Engineer: The target is a 4-vinyl reductase 4VR domain-containing protein from Thermoprotei, or possibly one domain of it: MFTKPLAIRHKDEFLTKIEESIYSWRKKYYEEIQLSHPPRPIAGTLRYEDFLALSRPFFSSIDESDTFYVNLYRSIEFSSLKSHLASKVVVMHKAGYDLGSQMVESGVIKSLDDALLALPLYRIGLLDVITEKLDYMKLNIYECISCYGIPNINRTLCDFEAGVLQGILTKLYGSCTIHEKYCFGTGYSFCGFEAFFE

The starting design is a 76-residue minibinder: MTEEQIRKLAKQANDFIVSVMADDEDRDIAEEMTEDRIFDILDAPDNGEDNDDEVLELLNAVNKAKLKRLIRELAQ

Computed backbone of the complex, before any changes:
Amino acid sequence: MFTKPLAIRHKDEFLTKIEESIYSWRKKYYEEIQLSHPPRPIAGTLRYEDFLALSRPFFSSIDESDTFYVNLYRSIEFSSLKSHLASKVVVMHKAGYDLGSQMVESGVIKSLDDALLALPLYRIGLLDVITEKLDYMKLNIYECISCYGIPNINRTLCDFEAGVLQGILTKLYGSCTIHEKYCFGTGYSFCGFEAFFE
Amino acid sequence: MTEEQIRKLAKQANDFIVSVMADDEDRDIAEEMTEDRIFDILDAPDNGEDNDDEVLELLNAVNKAKLKRLIRELAQ
């Protein structure tokens, strides 16, 4: 039950909507990094319902099936939280790495600018490049498929997105490592990543 | 997650994969990643039994379907 993405027929309008949403989320990013602690306290007992997604504002506005994508990834993450988190961390990261690598190898992404369009088309999240230096990047993803709306469980959750970023950046620029610094799972309203290149 | 919820997700995932891959060079992925198989992957025991390879295969199938859909739409 998937509709044709609006961006294919109306690319400029889709890019405008992406930029407007990023601008709004970026304001929240700037507000929150000034705080001495995350804006949301650590949640109490987790229940399965706590992982069922709230509608992602941007993505639910353009795709009626967005809940299906979110729930599929979350069903795996919830199982991991109950059983053995470490093993699912590696699987999610590898799945993301393979996807990001394939985006570049297939020609969908030829430069980092292409990823600004590709990630929303895949319903992964809204990519925002904050800092771009020779050996270092700071990148945010807003409305992440893995973590948007999840309570503060004092843990980062965006291993899939980290994998996607690592796959893309490795194929474009060479070997790098990715660290998730901020997450809904740690009480913030965005996912922040640092990339370090050799 | 209830059995009914897992079954619904499994059906949705199979429907998506089939919608992209049934008439494609990767048709056998759609034939092998059946609703029942996806259900078993999502409902696997929580008692420490390792099904990481099965989970990865499912995620890769879904992600490959997303990529094929994107490529086709960008080629228009």
């Amino acid at each position: 039950m998937f509709t044709k993405p609006l961006a294919i027929r109306h690319k400029d309008e889709f890019l405008t909507k992406i930029e407007e949403s990023i601008y709004s989320w970026r304001k929240k990013y700037y507000e929150e990094i000034q705080l001495s602690h995350p804006p949301r306290p650590i949640a109490g007992t987790l229940r399965y319902e706590d992982f069922l997604a709230l509608s992602r504002p941007f993505f639910s506005s353009i795709d009626e099936s967005d809940t299906f994508y979110v729930n599929l990834y979350r069903s795996i993450e919830f199982s991991s939280l109950k059983s053995h988190l470490a093993s699912k961390v590696v699987v999610m990261h590898k799945a993301g790495y393979d996807l990001g690598s394939q985006m570049v190898e297939s020609g969908v992404i030829k430069s980092l600018d292409d990823a600004l369009l590709a990630l929303p088309l895949y319903r992964i999240g809204l990519l925002d490049v904050i800092t771009e230096k020779l050996d270092y990047m700071k990148l945010n993803i807003y409305e992440c498929i893995s973590c948007y709306g999840i309570p503060n469980i004092n843990r980062t959750l965006c291993d899939f997105e980290a994998g996607v970023l690592q796959g893309i950046l490795t194929k474009l620029y060479g070997s790098c490592t990715i660290h998730e610094k901020y997450c809904f799972g740690t009480g913030y309203s965005f996912c922040g990543f640092e990339a370090f290149f050799e | 997650m209830t059995e009914e919820q897992i079954r619904k997700l499994a059906k949705q995932a199979n429907d998506f994969i089939v919608s992209v891959m049934a008439d494609d060079e990767d048709r056998d992925i759609a034939e092998e990643m059946t609703e029942d198989r996806i259900f078993d992957i999502l409902d696997a025991p929580d008692n420490g039994e390792d099904n990481d390879d099965e989970v990865l295969e499912l995620l890769n199938a879904v992600n490959k379907a997303k990529l094929k859909r994107l490529i086709r739409e960008l080629a228009q």

Where do they meet?

Analyst: All structures and outcomes here are computed predictions, not experimental findings. The binder's fourth helix lays V55, L56 and L59 against a largely hydrophobic patch formed by target Y73, I76, V91 and A95. On one side, binder D52 forms a salt bridge with target K88; on the other, binder K66 rests against target Y69 and Y122. The first helix covers target F68.

Engineer: Each step edits the best binder so far, the parent. What do L to D at position 59 and I to M at position 71 do?

Analyst: Predicted binding is greatly reduced, with no reliable pose. Binder L59 sat against target Y73, I76 and A95, and binder I71 against target V108. Burying a charge is the likelier problem, though neither swap is isolated.

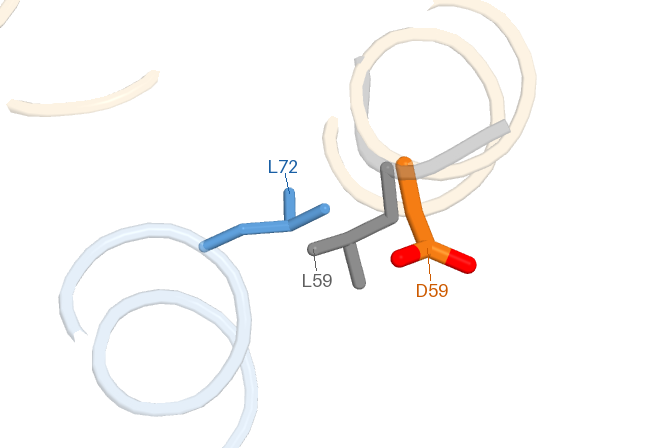
L to D at position 59 near target L72, with the parent overlaid on the new pose (old side chain gray, new orange, target residues blue). Each close-up shows one of several predicted models, with close polar atoms joined by dashes; the discussion ignores those that don't recur across predictions.

Engineer: And V to I at position 55 with L to E at position 59?

Analyst: That is predicted to be severely damaging, leaving the binder's placement uncertain. Binder V55 touched target I76 and V91. Isoleucine preserves its hydrophobic character, so suspicion falls on the carboxylate.

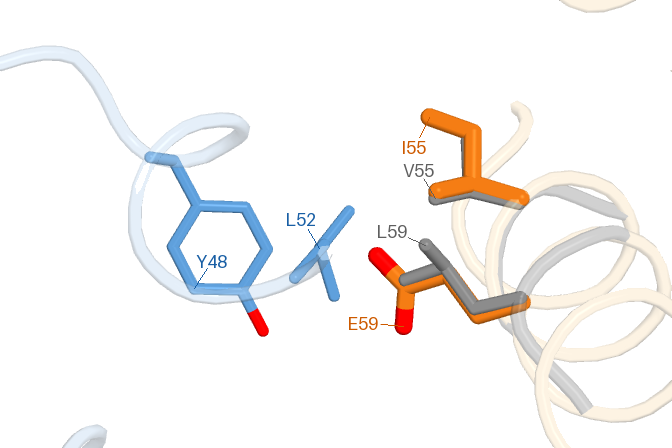
V to I at position 55 and L to E at position 59 near target Y48 and L52, with the parent overlaid.

Engineer: What about F to V at position 16 with L to E at position 59?

Analyst: Predicted binding is again sharply reduced, and no dependable complex emerges. Removing the ring that met target F2 and F68 may add to the cost of the charge.

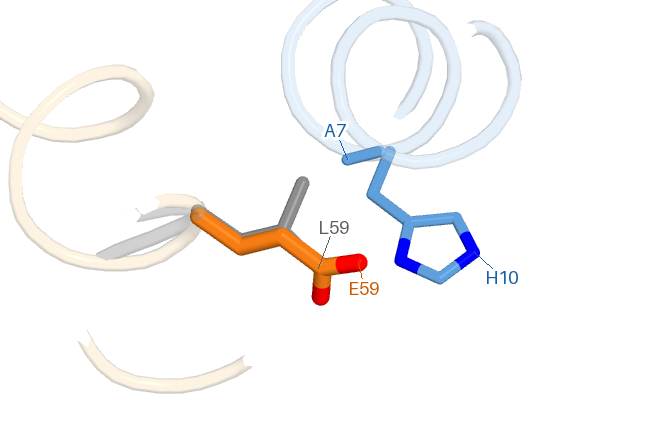
L to E at position 59 near target A7 and H10, with the parent overlaid.

Engineer: And L to E at position 59 with K to R at position 66?

Analyst: The pair is predicted to be very damaging, with no trustworthy pose. An acid at binder position 59 fares badly beside four different swaps, suggesting that this patch needs a hydrophobic partner. The starting design remains the parent.

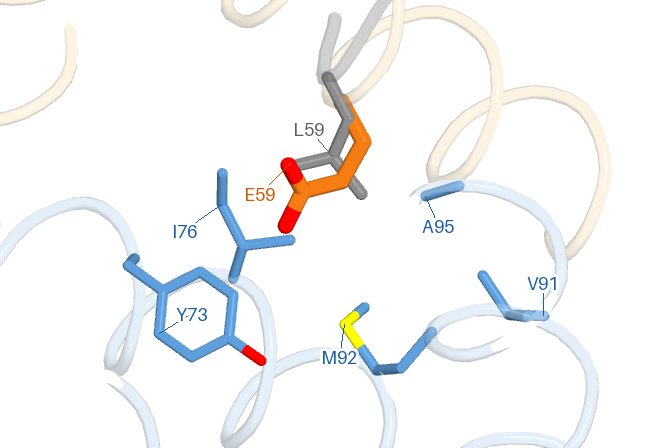
L to E at position 59 among target Y73, I76, V91, M92 and A95.

Engineer: How about D to Y at position 52 with K to V at position 66?

Analyst: Predicted binding is reduced. The tyrosine still touches target S87 but gives up V91 and the K88 salt bridge. The shorter valine keeps target Y122 but misses Y69. Either loss could matter.

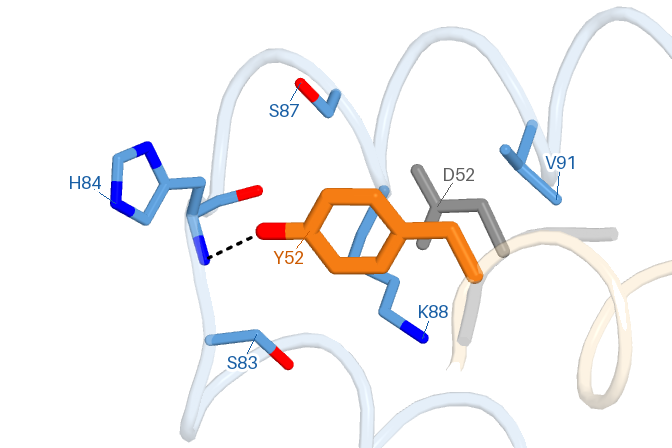
D to Y at position 52 beside target S87, K88 and V91.

Engineer: What follows from A to S at position 13 and K to R at position 66?

Analyst: Predicted binding is improved, and this becomes the parent. Serine meets target F68 as alanine did. Arginine keeps target Y69 and Y122 while adding hydrogen bonds to Y73 and the Y122 backbone. Its guanidinium group plausibly explains the gain, though serine may contribute.

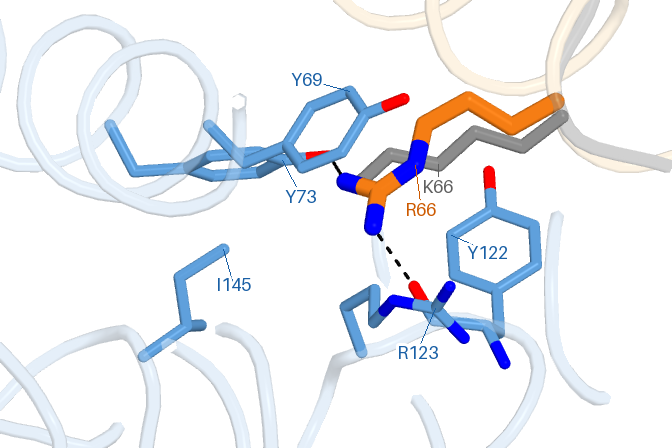
K to R at position 66 among target Y69, Y73 and Y122.

Engineer: Take G to P at position 48 with L to E at position 67.

Analyst: This step is predicted to be damaging. The loop proline settles against target L85, but binder position 67 trades target Q102 for Y122, and hydrogen bonds from binder D52 and N63 disappear. Either loop stiffening or the new charge could be responsible.

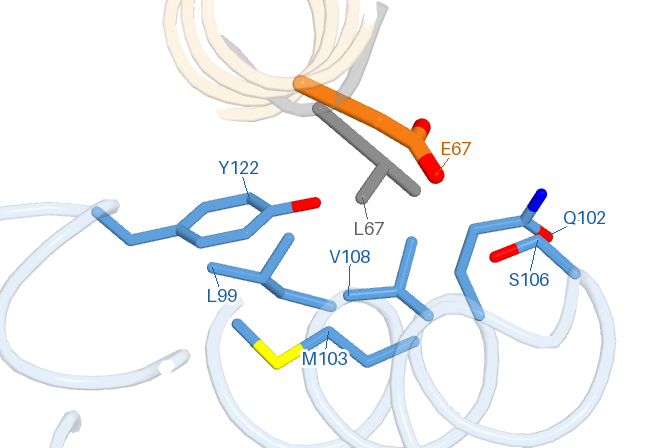
L to E at position 67 near target L99, Q102 and Y122.

Engineer: And D to W at position 15 with D to Q at position 52?

Analyst: Predicted binding is reduced. Tryptophan gains contact with target F68, while glutamine stays against target S87 and V91 but loses the S87 hydrogen bond and K88 salt bridge. As with tyrosine here, the missing charge probably matters.

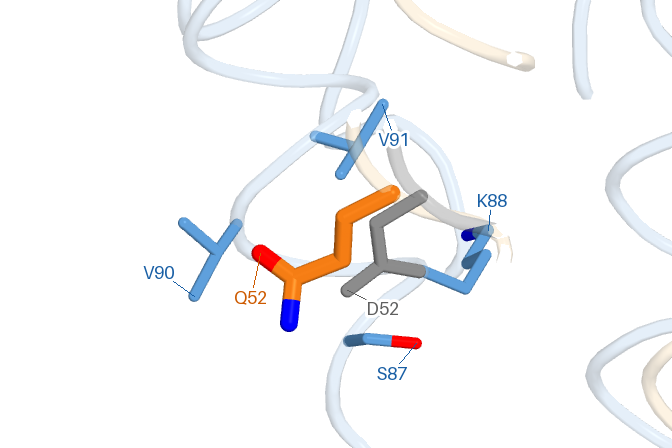
D to Q at position 52 beside target S87, K88 and V91.

Engineer: What of M to L at position 1 and V to L at position 62?

Analyst: Together they are predicted to be severely damaging, with no reliable placement. Binder M1 touched target Y48, L52 and S75, and binder V62 touched target L72. Both swaps stay hydrophobic, so shape may matter, but the cause is unresolved.

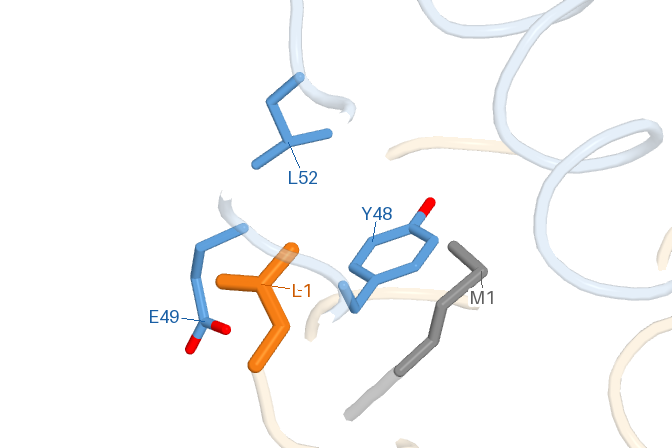
M to L at position 1 near target Y48, E49 and L52, with the parent overlaid.

Engineer: And L to I at position 9 with Q to I at position 76?

Analyst: Predicted binding is essentially unchanged, so the parent stays. In the first helix, binder I9 keeps target N71 and adds L72. The terminal isoleucine makes no lasting contact.

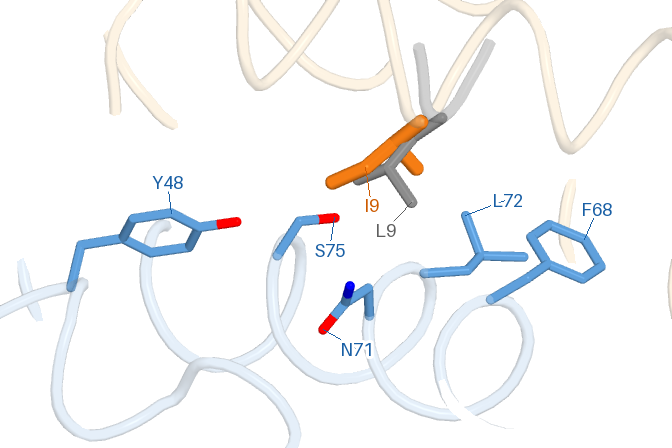
L to I at position 9 near target F68, N71 and L72.

Engineer: How do F to L at position 16 and D to H at position 28 fare?

Analyst: They are predicted to be advantageous, and both carry forward. Phenylalanine lay against target F2 and F68, whereas leucine only grazes F68 and Y69. Position 28, in the binder's second helix, has no stable target contact either way. Binder L9 gains packing with target F68, and binder D52 with target S87, but the contacts offer no clear explanation.

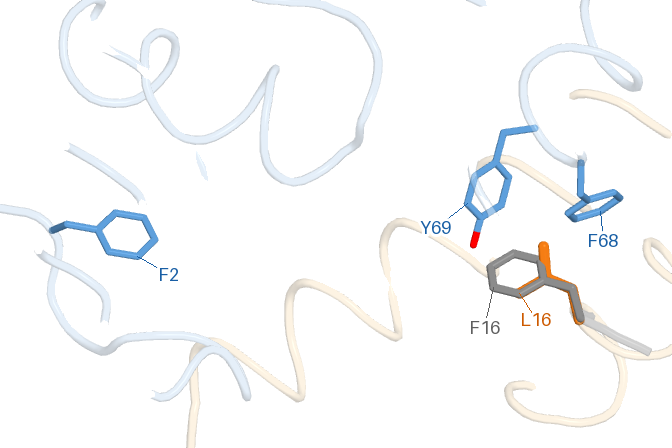
F to L at position 16 near target F2, F68 and Y69.

Engineer: What about E to H at position 73 with L to I at position 74?

Analyst: Both are predicted to be tolerated, without displacing the parent. Binder E73 touched target L6, and binder L74 touched target F2, L6 and V108. Those contacts fade, suggesting that this end of the helix contributes little.

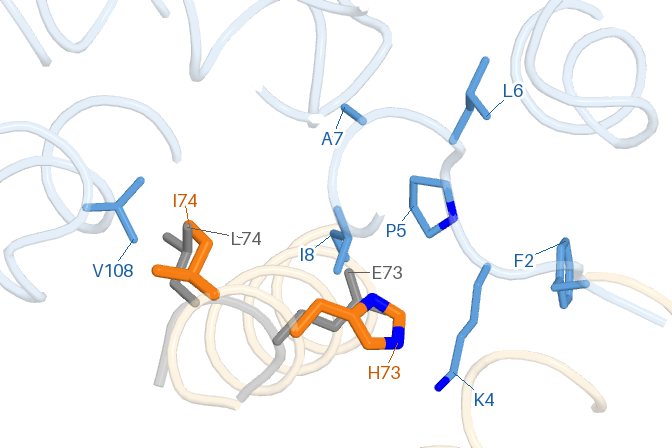
E to H at position 73 and L to I at position 74 near target F2, K4, L6 and V108.

Engineer: And N to Q at position 60 with E to K at position 73?

Analyst: Predicted binding is about unchanged, and neither is kept. The longer glutamine reaches target D98 for a hydrogen bond, while lysine loses target L6. The effects may cancel, or both may be small.

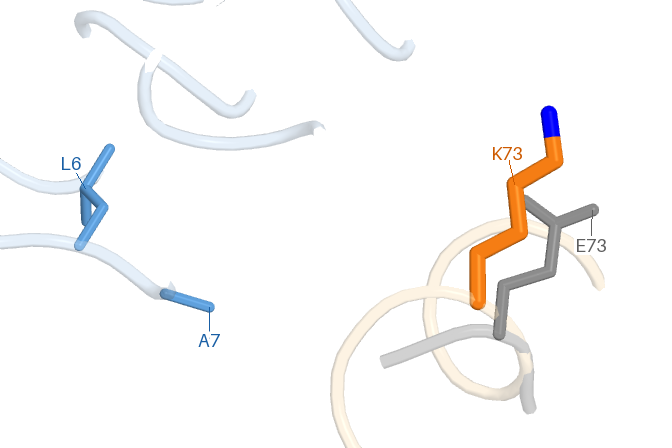
E to K at position 73 near target L6 and A7.

Engineer: Consider D to H at position 50 with R to I at position 66.

Analyst: Here predicted binding is reduced. Binder D50, in a loop, only brushed the target, and histidine has no steady contact. Isoleucine still meets target Y69 and Y122 but cannot supply arginine's hydrogen bonds, the likelier loss.

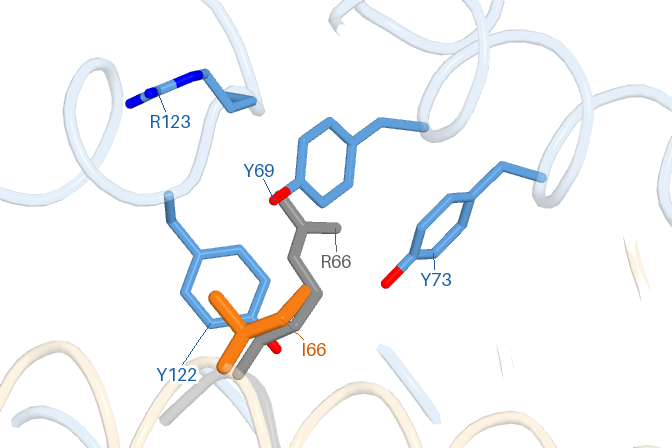
R to I at position 66 among target Y69, Y73 and Y122.

Engineer: What happens with P to V at position 45 and N to S at position 63?

Analyst: Predicted binding is improved, giving a new parent. In the binder's third helix, position 45 shifts from target S79 to the hydrophobic I76. Serine loses the hydrogen bond to target Y73 but keeps the L99 contact and the backbone hydrogen bond with Y122, while binder N60 now bonds to target D98. Better packing or a smaller side chain could each help.

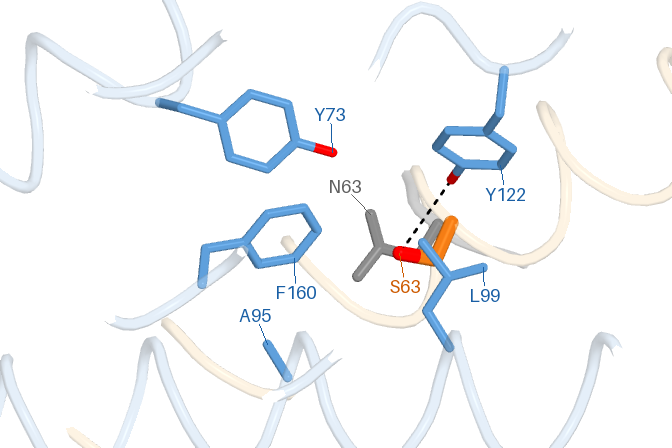
N to S at position 63 among target Y73, L99 and Y122.

Engineer: And V to T at position 55 with R to P at position 66?

Analyst: Predicted binding is drastically reduced, and the pose becomes uncertain. Proline removes arginine's hydrogen bonds and probably disrupts the fourth helix. Threonine also brings a hydroxyl to where valine met target I76, K88 and V91.

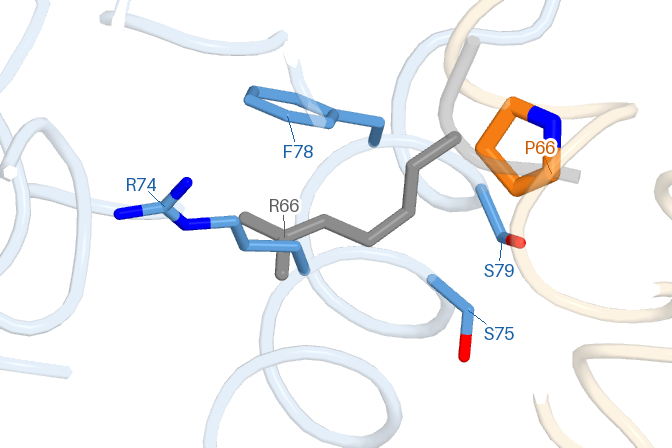
R to P at position 66 near target R74, S75, F78 and S79, with the parent overlaid.

Engineer: How about S to I at position 63 with L to Y at position 67?

Analyst: These swaps are predicted to be damaging. Isoleucine touches target L99 and F160, but the backbone hydrogen bond with Y122 goes. Position 67 moves from target Q102 to Y122, and binder N60 loses its bond to target D98. The added bulk may shift the helix.

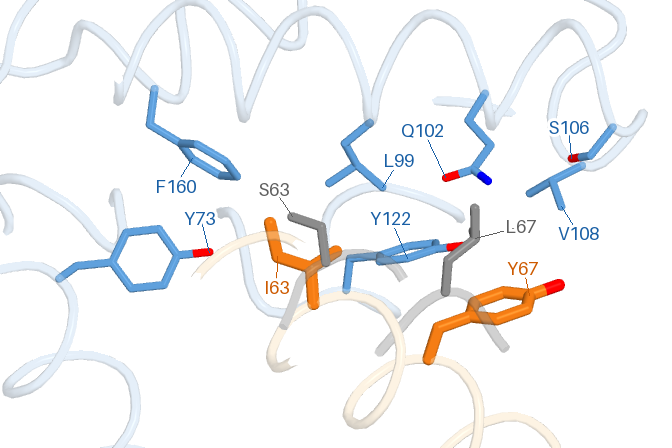
S to I at position 63 and L to Y at position 67 near target L99, Q102, Y122 and F160.

Engineer: Which design comes out best overall?

Analyst: Predicted binding is greatly improved over the start in the binder carrying S13, L16, H28, V45, S63 and R66: MTEEQIRKLAKQSNDLIVSVMADDEDRHIAEEMTEDRIFDILDAVDNGEDNDDEVLELLNAVSKARLKRLIRELAQ

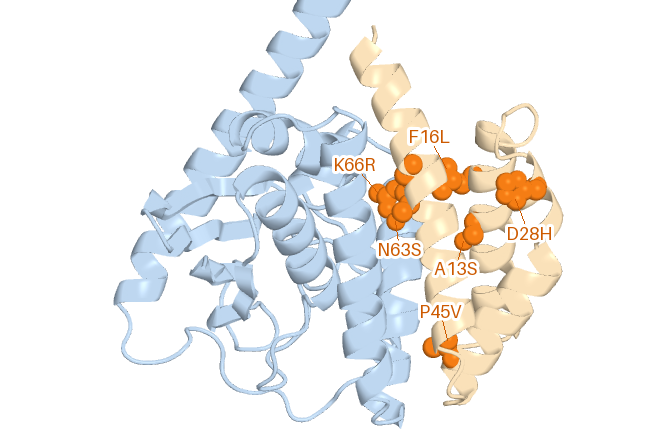
The final complex, with the target pale blue, the binder pale orange and side chains that differ from the start as orange spheres.

Engineer: So what does this target want from a binder?

Analyst: Since the swaps come in pairs, individual preferences are inferences. The predictions favor an intact fourth helix with hydrophobic V55 and L59 against the patch around target I76, V91 and A95. Flanking that core, they favor an acid at binder position 52 for target K88, and arginine at binder position 66 to pack and hydrogen bond among target Y69, Y73 and Y122. They also favor small S63 together with V45 in the binder, and retaining its M1, V62 and L67, while its positions 73, 74 and 76 look permissive. They disfavor an acid at binder position 59, a neutral residue at 52, valine, isoleucine or especially proline at 66, and extra bulk at 63 and 67 together.